This site on an HPt domain-containing protein from Campylobacter poses a problem of mixed chemistry: hydrophobic side chains lie among acids, amides and an arginine. A binder has to cover the greasy surface without depriving polar groups of partners.

Target: MGLLEQLEIKYDLDIVGDFLTHFGIMVESLDPLIINLSRKDLFKNNIDELFRIFHNIKSASGFLQLDPIIKLSSLCEDILEEVRSKKNLYESASNELIDWLLLIADQMEIYRRDIENDEIYFHILNPKIIQIPRNLFS

Starting minibinder: SEEEEEEERESQARKVRKLERMVKNLKESLDPEKLPKARKLLEAIEAMAEDDDLDDELKEALKEAKEEAEDIIREMEKQQ

Here is the predicted structure of the unmutated complex.
């Protein structure tokens, strides 16, 4: 029994459909926002927007008990909270943080496709993601 | 190191391919409600293009992507 079928048995079809639509929109918005963290004029606003997006992913996935998505979004939210708290002290994100966030966005797209394709299991986490960036700012 | 330089090149190439794919997707839909997304995409292409260390091939790909994104934005603005 695949992931999508399990969700549709456990939850209202409208709730599952709304989640997939909103999750897809949020995931598709990530890459430009992350890449623009290298720009001084966009850094602060994009950090705030990225924090909100990952918070929303965590909340929505939490409602459907999608543990891999919850864990990944929670990890990303924690790192982004640290960046957000210090954003006025720096001009831009480091390349290390940007590259790490792009790996997160790739993993979220994989999870989205896992659900949409009714895969039996979520794909394993890219092991590079566990290497938390040490330098967050440039 | 040679390993760090190769990883950087692969990272740059991956970012450019992501931007190219997003331009292609917007061109296929030309949905005027996505105008803010198209503008964010253009900003990301411009940010990437400012990197002096890019290979000439990647610089050319970004130039083409920028021109396409500008055309897409212009077309979306006509529909508003």
């Amino acid at each position: 029994m695949g992931l999508l079928e399990q969700l549709e048995i456990k939850y209202d079809l409208d709730i599952v459909g709304d989640f997939l639509t909103h999750f897809g929109i949020m995931v598709e918005s990530l890459d430009p926002l992350i890449i623009n963290l290298s720009r001084k004029d966009l850094f602060k606003n994009n950090i705030d927007e990225l924090f909100r997006i990952f918070h929303n992913i965590k909340s929505a996935s939490g409602f459907l008990q999608l543990d891999p998505i919850i864990k990944l979004s929670s990890l990303c939210e924690d790192i982004l909270e640290e960046v957000r708290s210090k954003k006025n002290l720096y001009e831009s994100a480091s390349n290390e943080l940007i590259d790490w966030l792009l790996l997160i966005a790739d993993q979220m797209e994989i999870y989205r496709r896992d659900i949409e394709n009714d895969e039996i299991y979520f794909h394993i986490l890219n092991p590079k993601i566990i290497q938390i960036p040490r330098n967050l700012f440039s | 190191s040679e390993e760090e330089e190769e990883e950087e090149r692969e990272s740059q190439a991956r970012k450019v391919r992501k931007l190219e794919r997003m331009v292609k997707n917007l061109k296929e839909s030309l949905d005027p409600e996505k105008l803010p997304k198209a503008r964010k995409l253009l900003e990301a292409i411009e940010a990437m293009a400012e990197d002096d260390d890019l290979d000439d091939e990647l610089k050319e790909a970004l130039k083409e992507a920028k021109e396409e994104a500008e055309d897409i934005i212009r077309e979306m603005e006509k529909q508003q």

Every structure and change in binding here is computed by a predictive model, with nothing measured at the bench. Each mutant is built from and compared with the reference, the best design so far. Mutations are always in the binder.

## Mutant 1: K40A, A47D

Lys40 lies against target Leu33, and Ala47 against target Arg39. What happens with K40A and A47D?

Prediction: The mutant ranks lower, with no reliable pose. An acid near arginine looks attractive, but any benefit may be outweighed by lost packing.

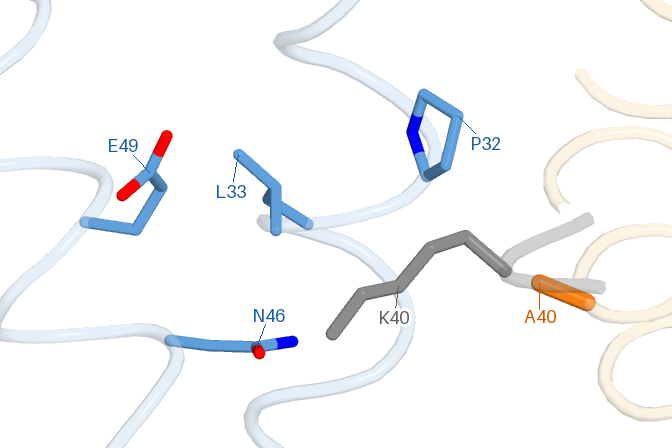
K40A near target Pro32, Leu33 and Glu49, with the old side chain gray, the new one orange and target residues blue. Throughout, dashed lines are the polar contacts of just the one model drawn; the text goes by what most predictions agree on, which may be fewer bonds.

## Mutant 2: K18Y, A44L

Lys18 forms salt bridges with target Asp31 and Asp106, while Ala44 touches target Pro32, Ile35 and Asn36. How do K18Y and A44L fare?

Prediction: They destabilize the complex, leaving its geometry uncertain. Lost charge pairing or crowding by leucine could be responsible.

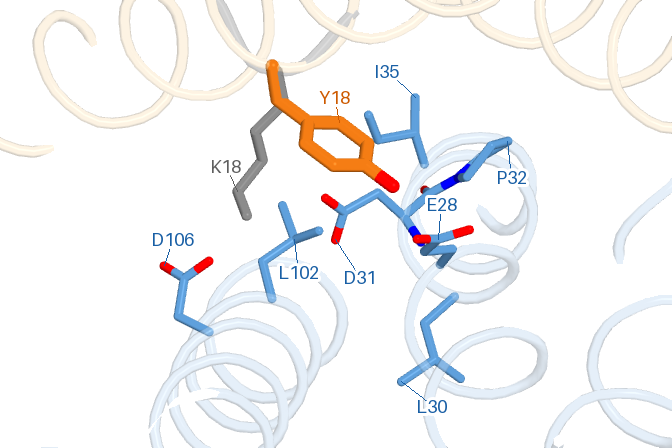
K18Y overlaid on the reference pose, near target Asp31 and Asp106.

## Mutant 3: E46Q, A47H

Glu46 pairs with target Arg39, which Ala47 also touches. What follows from E46Q and A47H?

Prediction: The rank falls sharply, and no dependable pose emerges. Removing a countercharge while adding a ring may suit the arginine poorly.

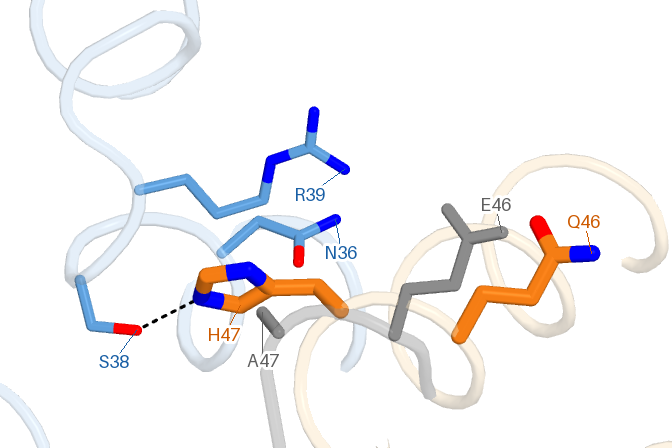
A47H and E46Q near target Asn36, Ser38 and Arg39.

## Mutant 4: K15Y, K37P

Lys15 pairs with target Asp99 and touches target Leu102; Lys37 pairs with target Glu28. What do K15Y and K37P do?

Prediction: They greatly stabilize the complex, and this mutant becomes the reference. Tyr15 packs against target Ile35, Ile98 and Leu102 and hydrogen-bonds to target Asn95 and Asp99. Pro37 meets target Ile25 and Glu28. Binder Glu8 gains a hydrogen bond to Asn95, and binder Arg14 pairs with Asp99, which binder Ser11 releases. Tyrosine plausibly satisfies both chemistries of its patch, though the two mutations cannot be credited separately.

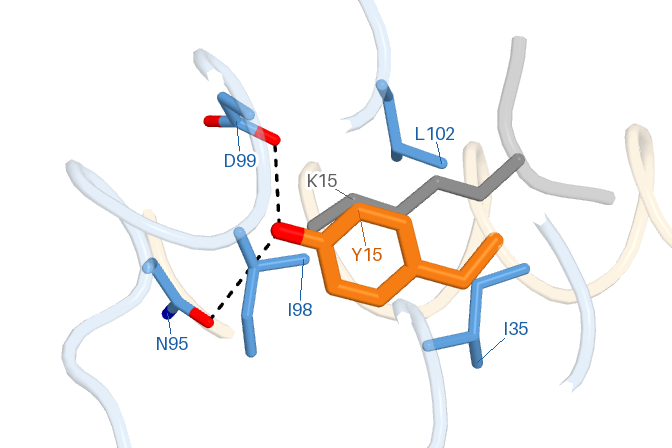
K15Y among target Ile35, Asn95, Ile98, Asp99 and Leu102.

## Mutant 5: Y15W, A47L

Tyr15 spans that mixed patch, and Ala47 touches target Arg39, with a backbone hydrogen bond. What comes of enlarging both through Y15W and A47L?

Prediction: The mutant ranks far lower. Trp15 keeps the hydrogen bond to target Asp99 but loses the one to Asn95, along with packing against Leu102. Leu47 retains alanine's contacts, so suspicion leans toward the larger ring.

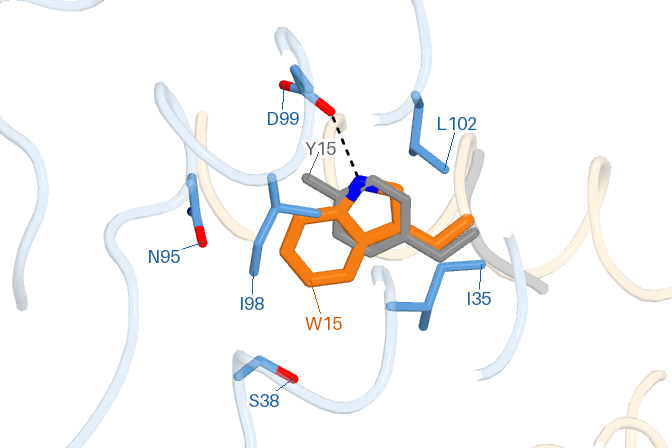
Y15W near target Ile35, Ser38, Asn95, Asp99 and Leu102.

## Mutant 6: E43R

Glu43 only grazes target Asn36. What does reversing its charge with E43R do?

Prediction: The complex is strongly destabilized and has no trustworthy pose. So faint a contact does not explain the result.

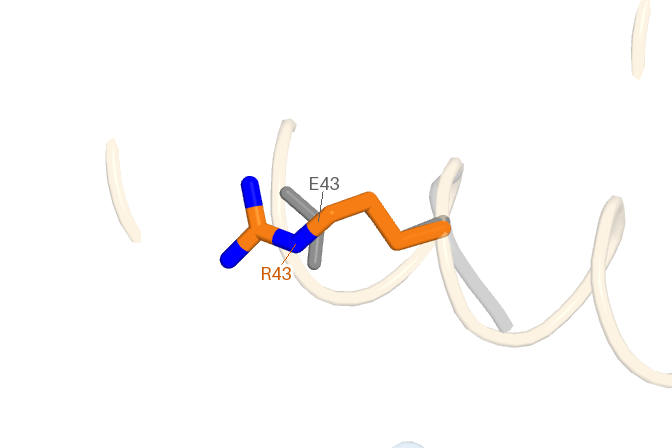
E43R overlaid on the reference pose, with no target residue close enough to draw.

## Mutant 7: A44S, A47T

Ala44 touches target Pro32 and Asn36, and Ala47 touches target Arg39. How do the hydroxyls of A44S and A47T affect things?

Prediction: This pair ranks lower. Ser44 hydrogen-bonds to Asn36 and the Pro32 backbone. Thr47 packs against target Asn36, Arg39 and Leu42 but loses the backbone hydrogen bond. The new contacts may not repay the cost of stripping water from hydroxyls.

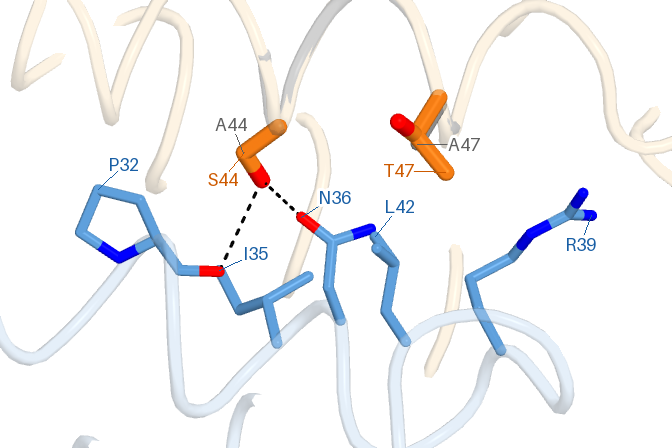
A47T and A44S near target Pro32, Asn36, Arg39 and Leu42.

## Mutant 8: P37T, E50Q

Pro37 rests on target Ile25 and Glu28, while Glu50 pairs with target Arg39. Where do P37T and E50Q rank?

Prediction: Below the reference. Thr37 loses Ile25, and Gln50 reduces the salt bridge to a hydrogen bond. Binder Lys18 and Met22 also stop packing against target Asp31. Any of these losses could contribute.

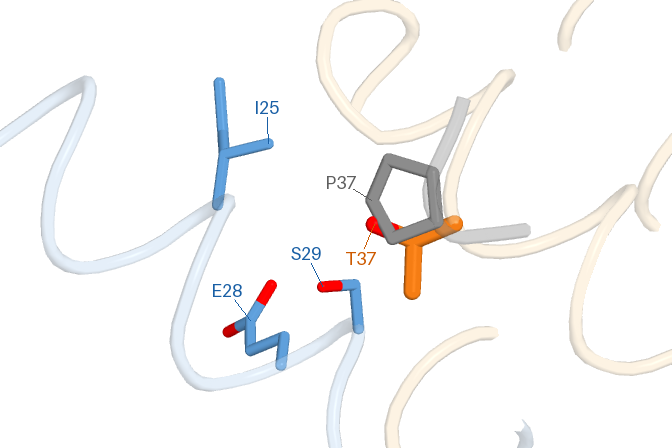
P37T beside target Ile25, Glu28 and Ser29.

## Mutant 9: R14A, A44Q

Arg14 pairs with target Asp99, and Ala44 sits against target Pro32 and Asn36. What results from R14A and A44Q?

Prediction: Stability drops steeply, and the binder cannot be placed reliably. The missing charge, glutamine's bulk or both may be to blame.

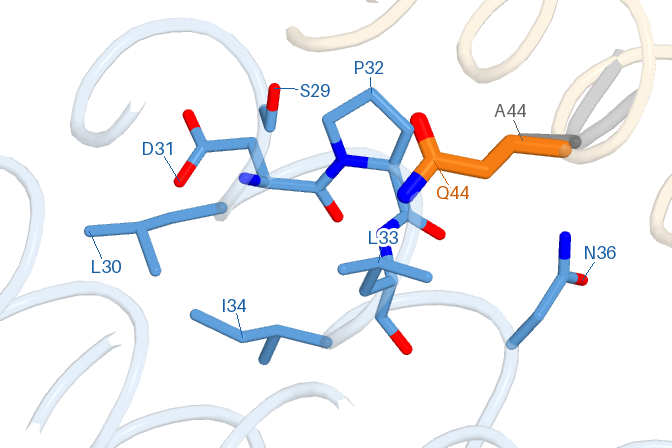
A44Q overlaid on the reference pose, near target Pro32, Leu33 and Asn36.

## Mutant 10: K40A

In the current reference, Lys40 forms a salt bridge with target Glu49. What does K40A do alone?

Prediction: It destabilizes the complex. Ala40 merely brushes target Pro32, probably too short to replace lysine's contact.

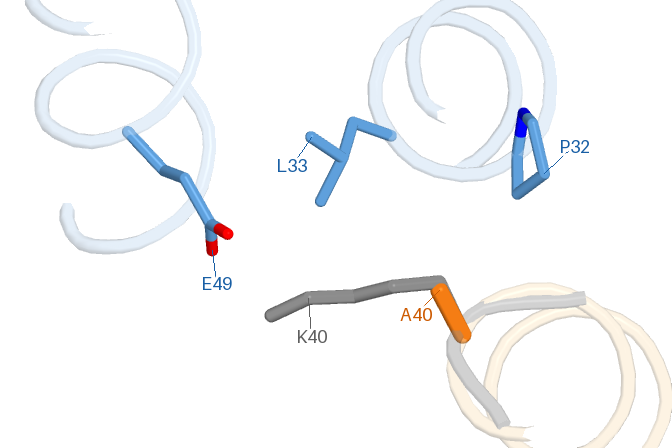
K40A near target Pro32, Leu33 and Glu49.

## Mutant 11: Y15F

Tyr15 combines ring packing with hydrogen bonds to target Asn95 and Asp99. What happens when Y15F removes the hydroxyl?

Prediction: The mutant falls far down the ranking. Phe15 still packs against target Ile35, Ile98 and Leu102, but both hydrogen bonds vanish, as does the one from binder Glu8 to Asn95. This single mutation points to the hydroxyl as a key part of the predicted interface.

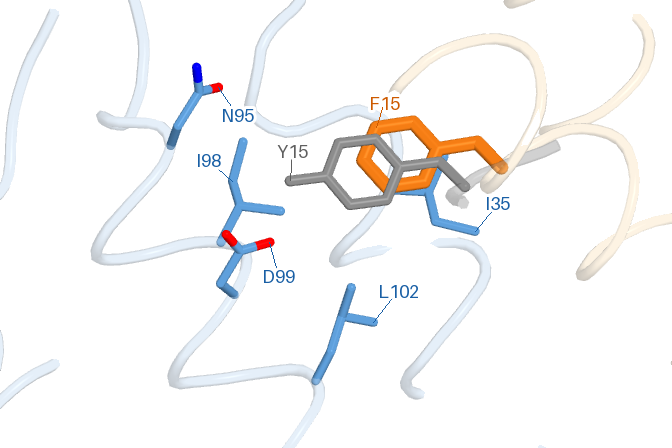
Y15F among target Ile35, Asn95, Ile98, Asp99 and Leu102.

## Mutant 12: R14Y, A47E

Arg14 pairs with target Asp99, and Ala47 lies against target Arg39. How does the complex respond to R14Y and A47E?

Prediction: It is greatly destabilized. Tyr14 scarcely reaches target Asp99 and Leu102. Glu47 pairs with Arg39 and touches target Leu42, but approaches target Asp41. Repulsion there may compound the loss of the Arg14 salt bridge.

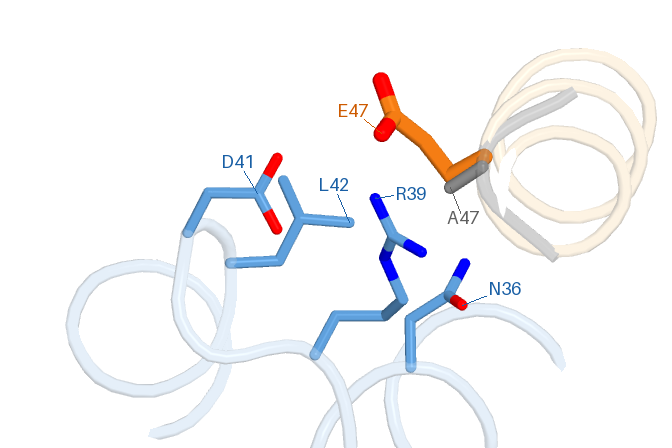
A47E near target Arg39, Asp41 and Leu42.

## Mutant 13: M22V

Met22 lies against target Asp31 and Pro32. What does shortening it with M22V do?

Prediction: The mutant ranks higher and becomes the reference. Val22 keeps only Pro32. Binder Leu26 now touches target Glu28, and binder Lys40 touches target Leu33, although binder Lys18 loses Asp31 and binder Ala44 loses its hydrogen bond to target Asn36. The smaller residue may let the helices settle differently, but these trades offer no clear explanation.

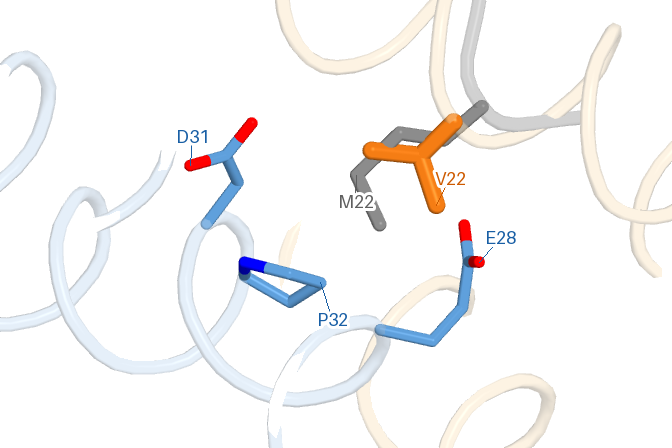
M22V near target Glu28, Asp31 and Pro32.

## Mutant 14: K18F, L19Y

Lys18 now touches target Leu102 and pairs with target Asp106; Leu19 packs against target Ile35. How do the rings of K18F and L19Y fare?

Prediction: They rank much lower, without a credible pose. As in mutant 2, an aromatic residue replaces a cation beside acids, though crowding by Tyr19 could also matter.

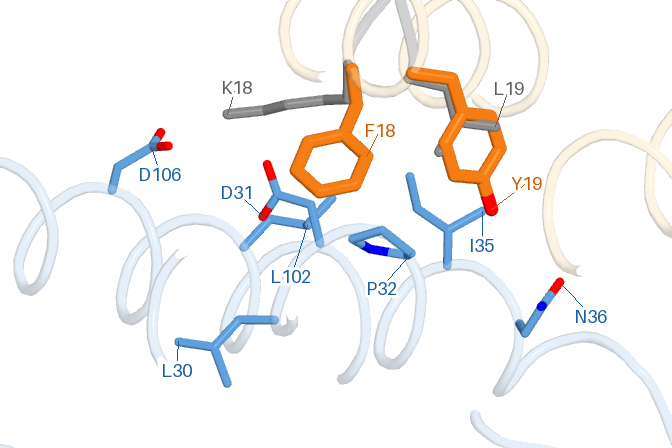
K18F and L19Y overlaid on the reference pose, near target Asp31, Ile35, Leu102 and Asp106.

## Mutant 15: K18R, K40L

Lys18 contacts target Leu102 and Asp106, while Lys40 touches target Leu33 and pairs with target Glu49. What is the effect of K18R and K40L?

Prediction: Together they stabilize the complex, giving a new reference. Arg18 keeps Leu102 and bridges target Asp31 and Asp106, as binder Arg21 now also does. Leu40 packs against target Ser29 and Leu33. Binder Val22 shifts from target Pro32 to Asp31, and binder Leu41 also leaves Pro32. Arginine's broad charged group may suit the two acids, and leucine may supply packing that alanine could not; neither is tested alone.

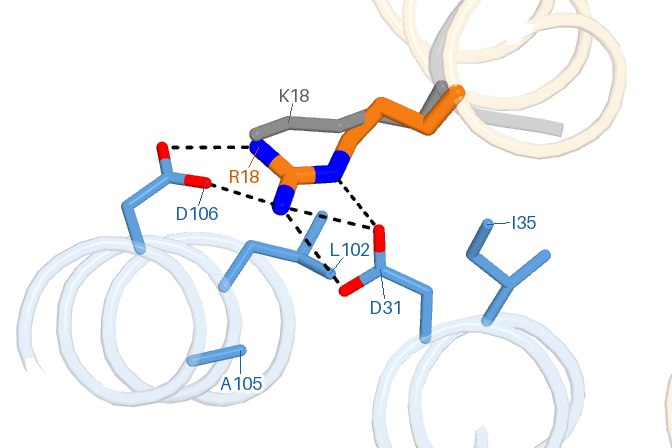
K18R near target Asp31, Leu102 and Asp106.

## Mutant 16: S11R, N25K

Ser11 makes only glancing contact with target Asn95, as Asn25 does with target Glu28. What do S11R and N25K change?

Prediction: The rank is essentially unchanged, and the reference stays. Arg11 packs against Asn95, and Lys25 pairs with target Glu109. However, binder Glu8 and Tyr15 lose their hydrogen bonds to Asn95, so gains and losses may cancel.

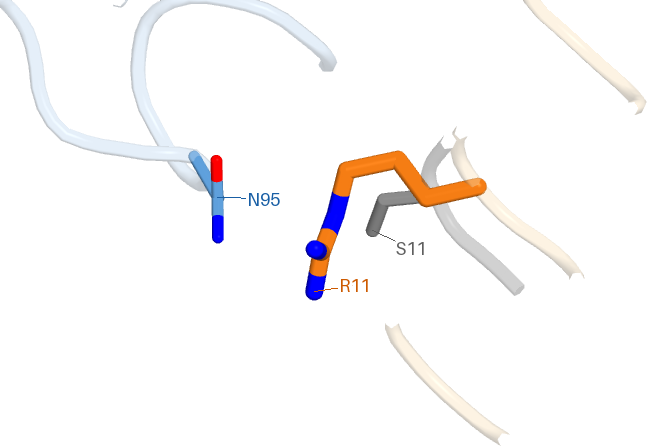
S11R beside target Asn95.

## What this target wants

The best design is mutant 15, carrying K15Y, K18R, M22V, K37P and K40L. It ranks far above the start and has a confidently modelled interface.

Final sequence: SEEEEEEERESQARYVRRLERVVKNLKESLDPEKLPPARLLLEAIEAMAEDDDLDDELKEALKEAKEEAEDIIREMEKQQ

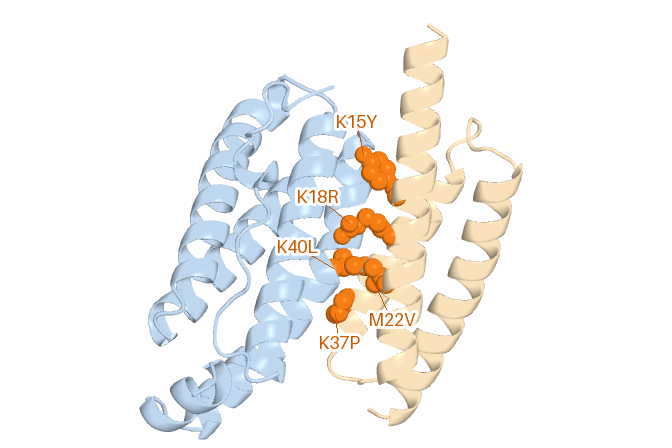
The final complex, with the target pale blue, the binder pale orange and side chains that differ from the start as orange spheres.

On the binder's first helix, the predictions favor tyrosine at 15, its ring against target Ile35, Ile98 and Leu102 and its hydroxyl available to target Asn95 and Asp99. They favor cations at 14, 18 and 21, facing target Asp99, Asp31 and Asp106, with leucine retained at 19 and a compact valine at 22.

On the second helix, they favor proline at 37 near target Ile25, leucine at 40 against target Leu33, alanines at 44 and 47, and glutamate at 50 facing target Arg39. Much of this evidence comes from paired mutations, so individual preferences remain tentative.

The clearest things to avoid, each predicted to be unfavorable on its own, are phenylalanine at 15, alanine at 40 and arginine at 43. Every mutant that enlarges Ala44 or Ala47, or removes the charge at 14 or 18, also ranks lower.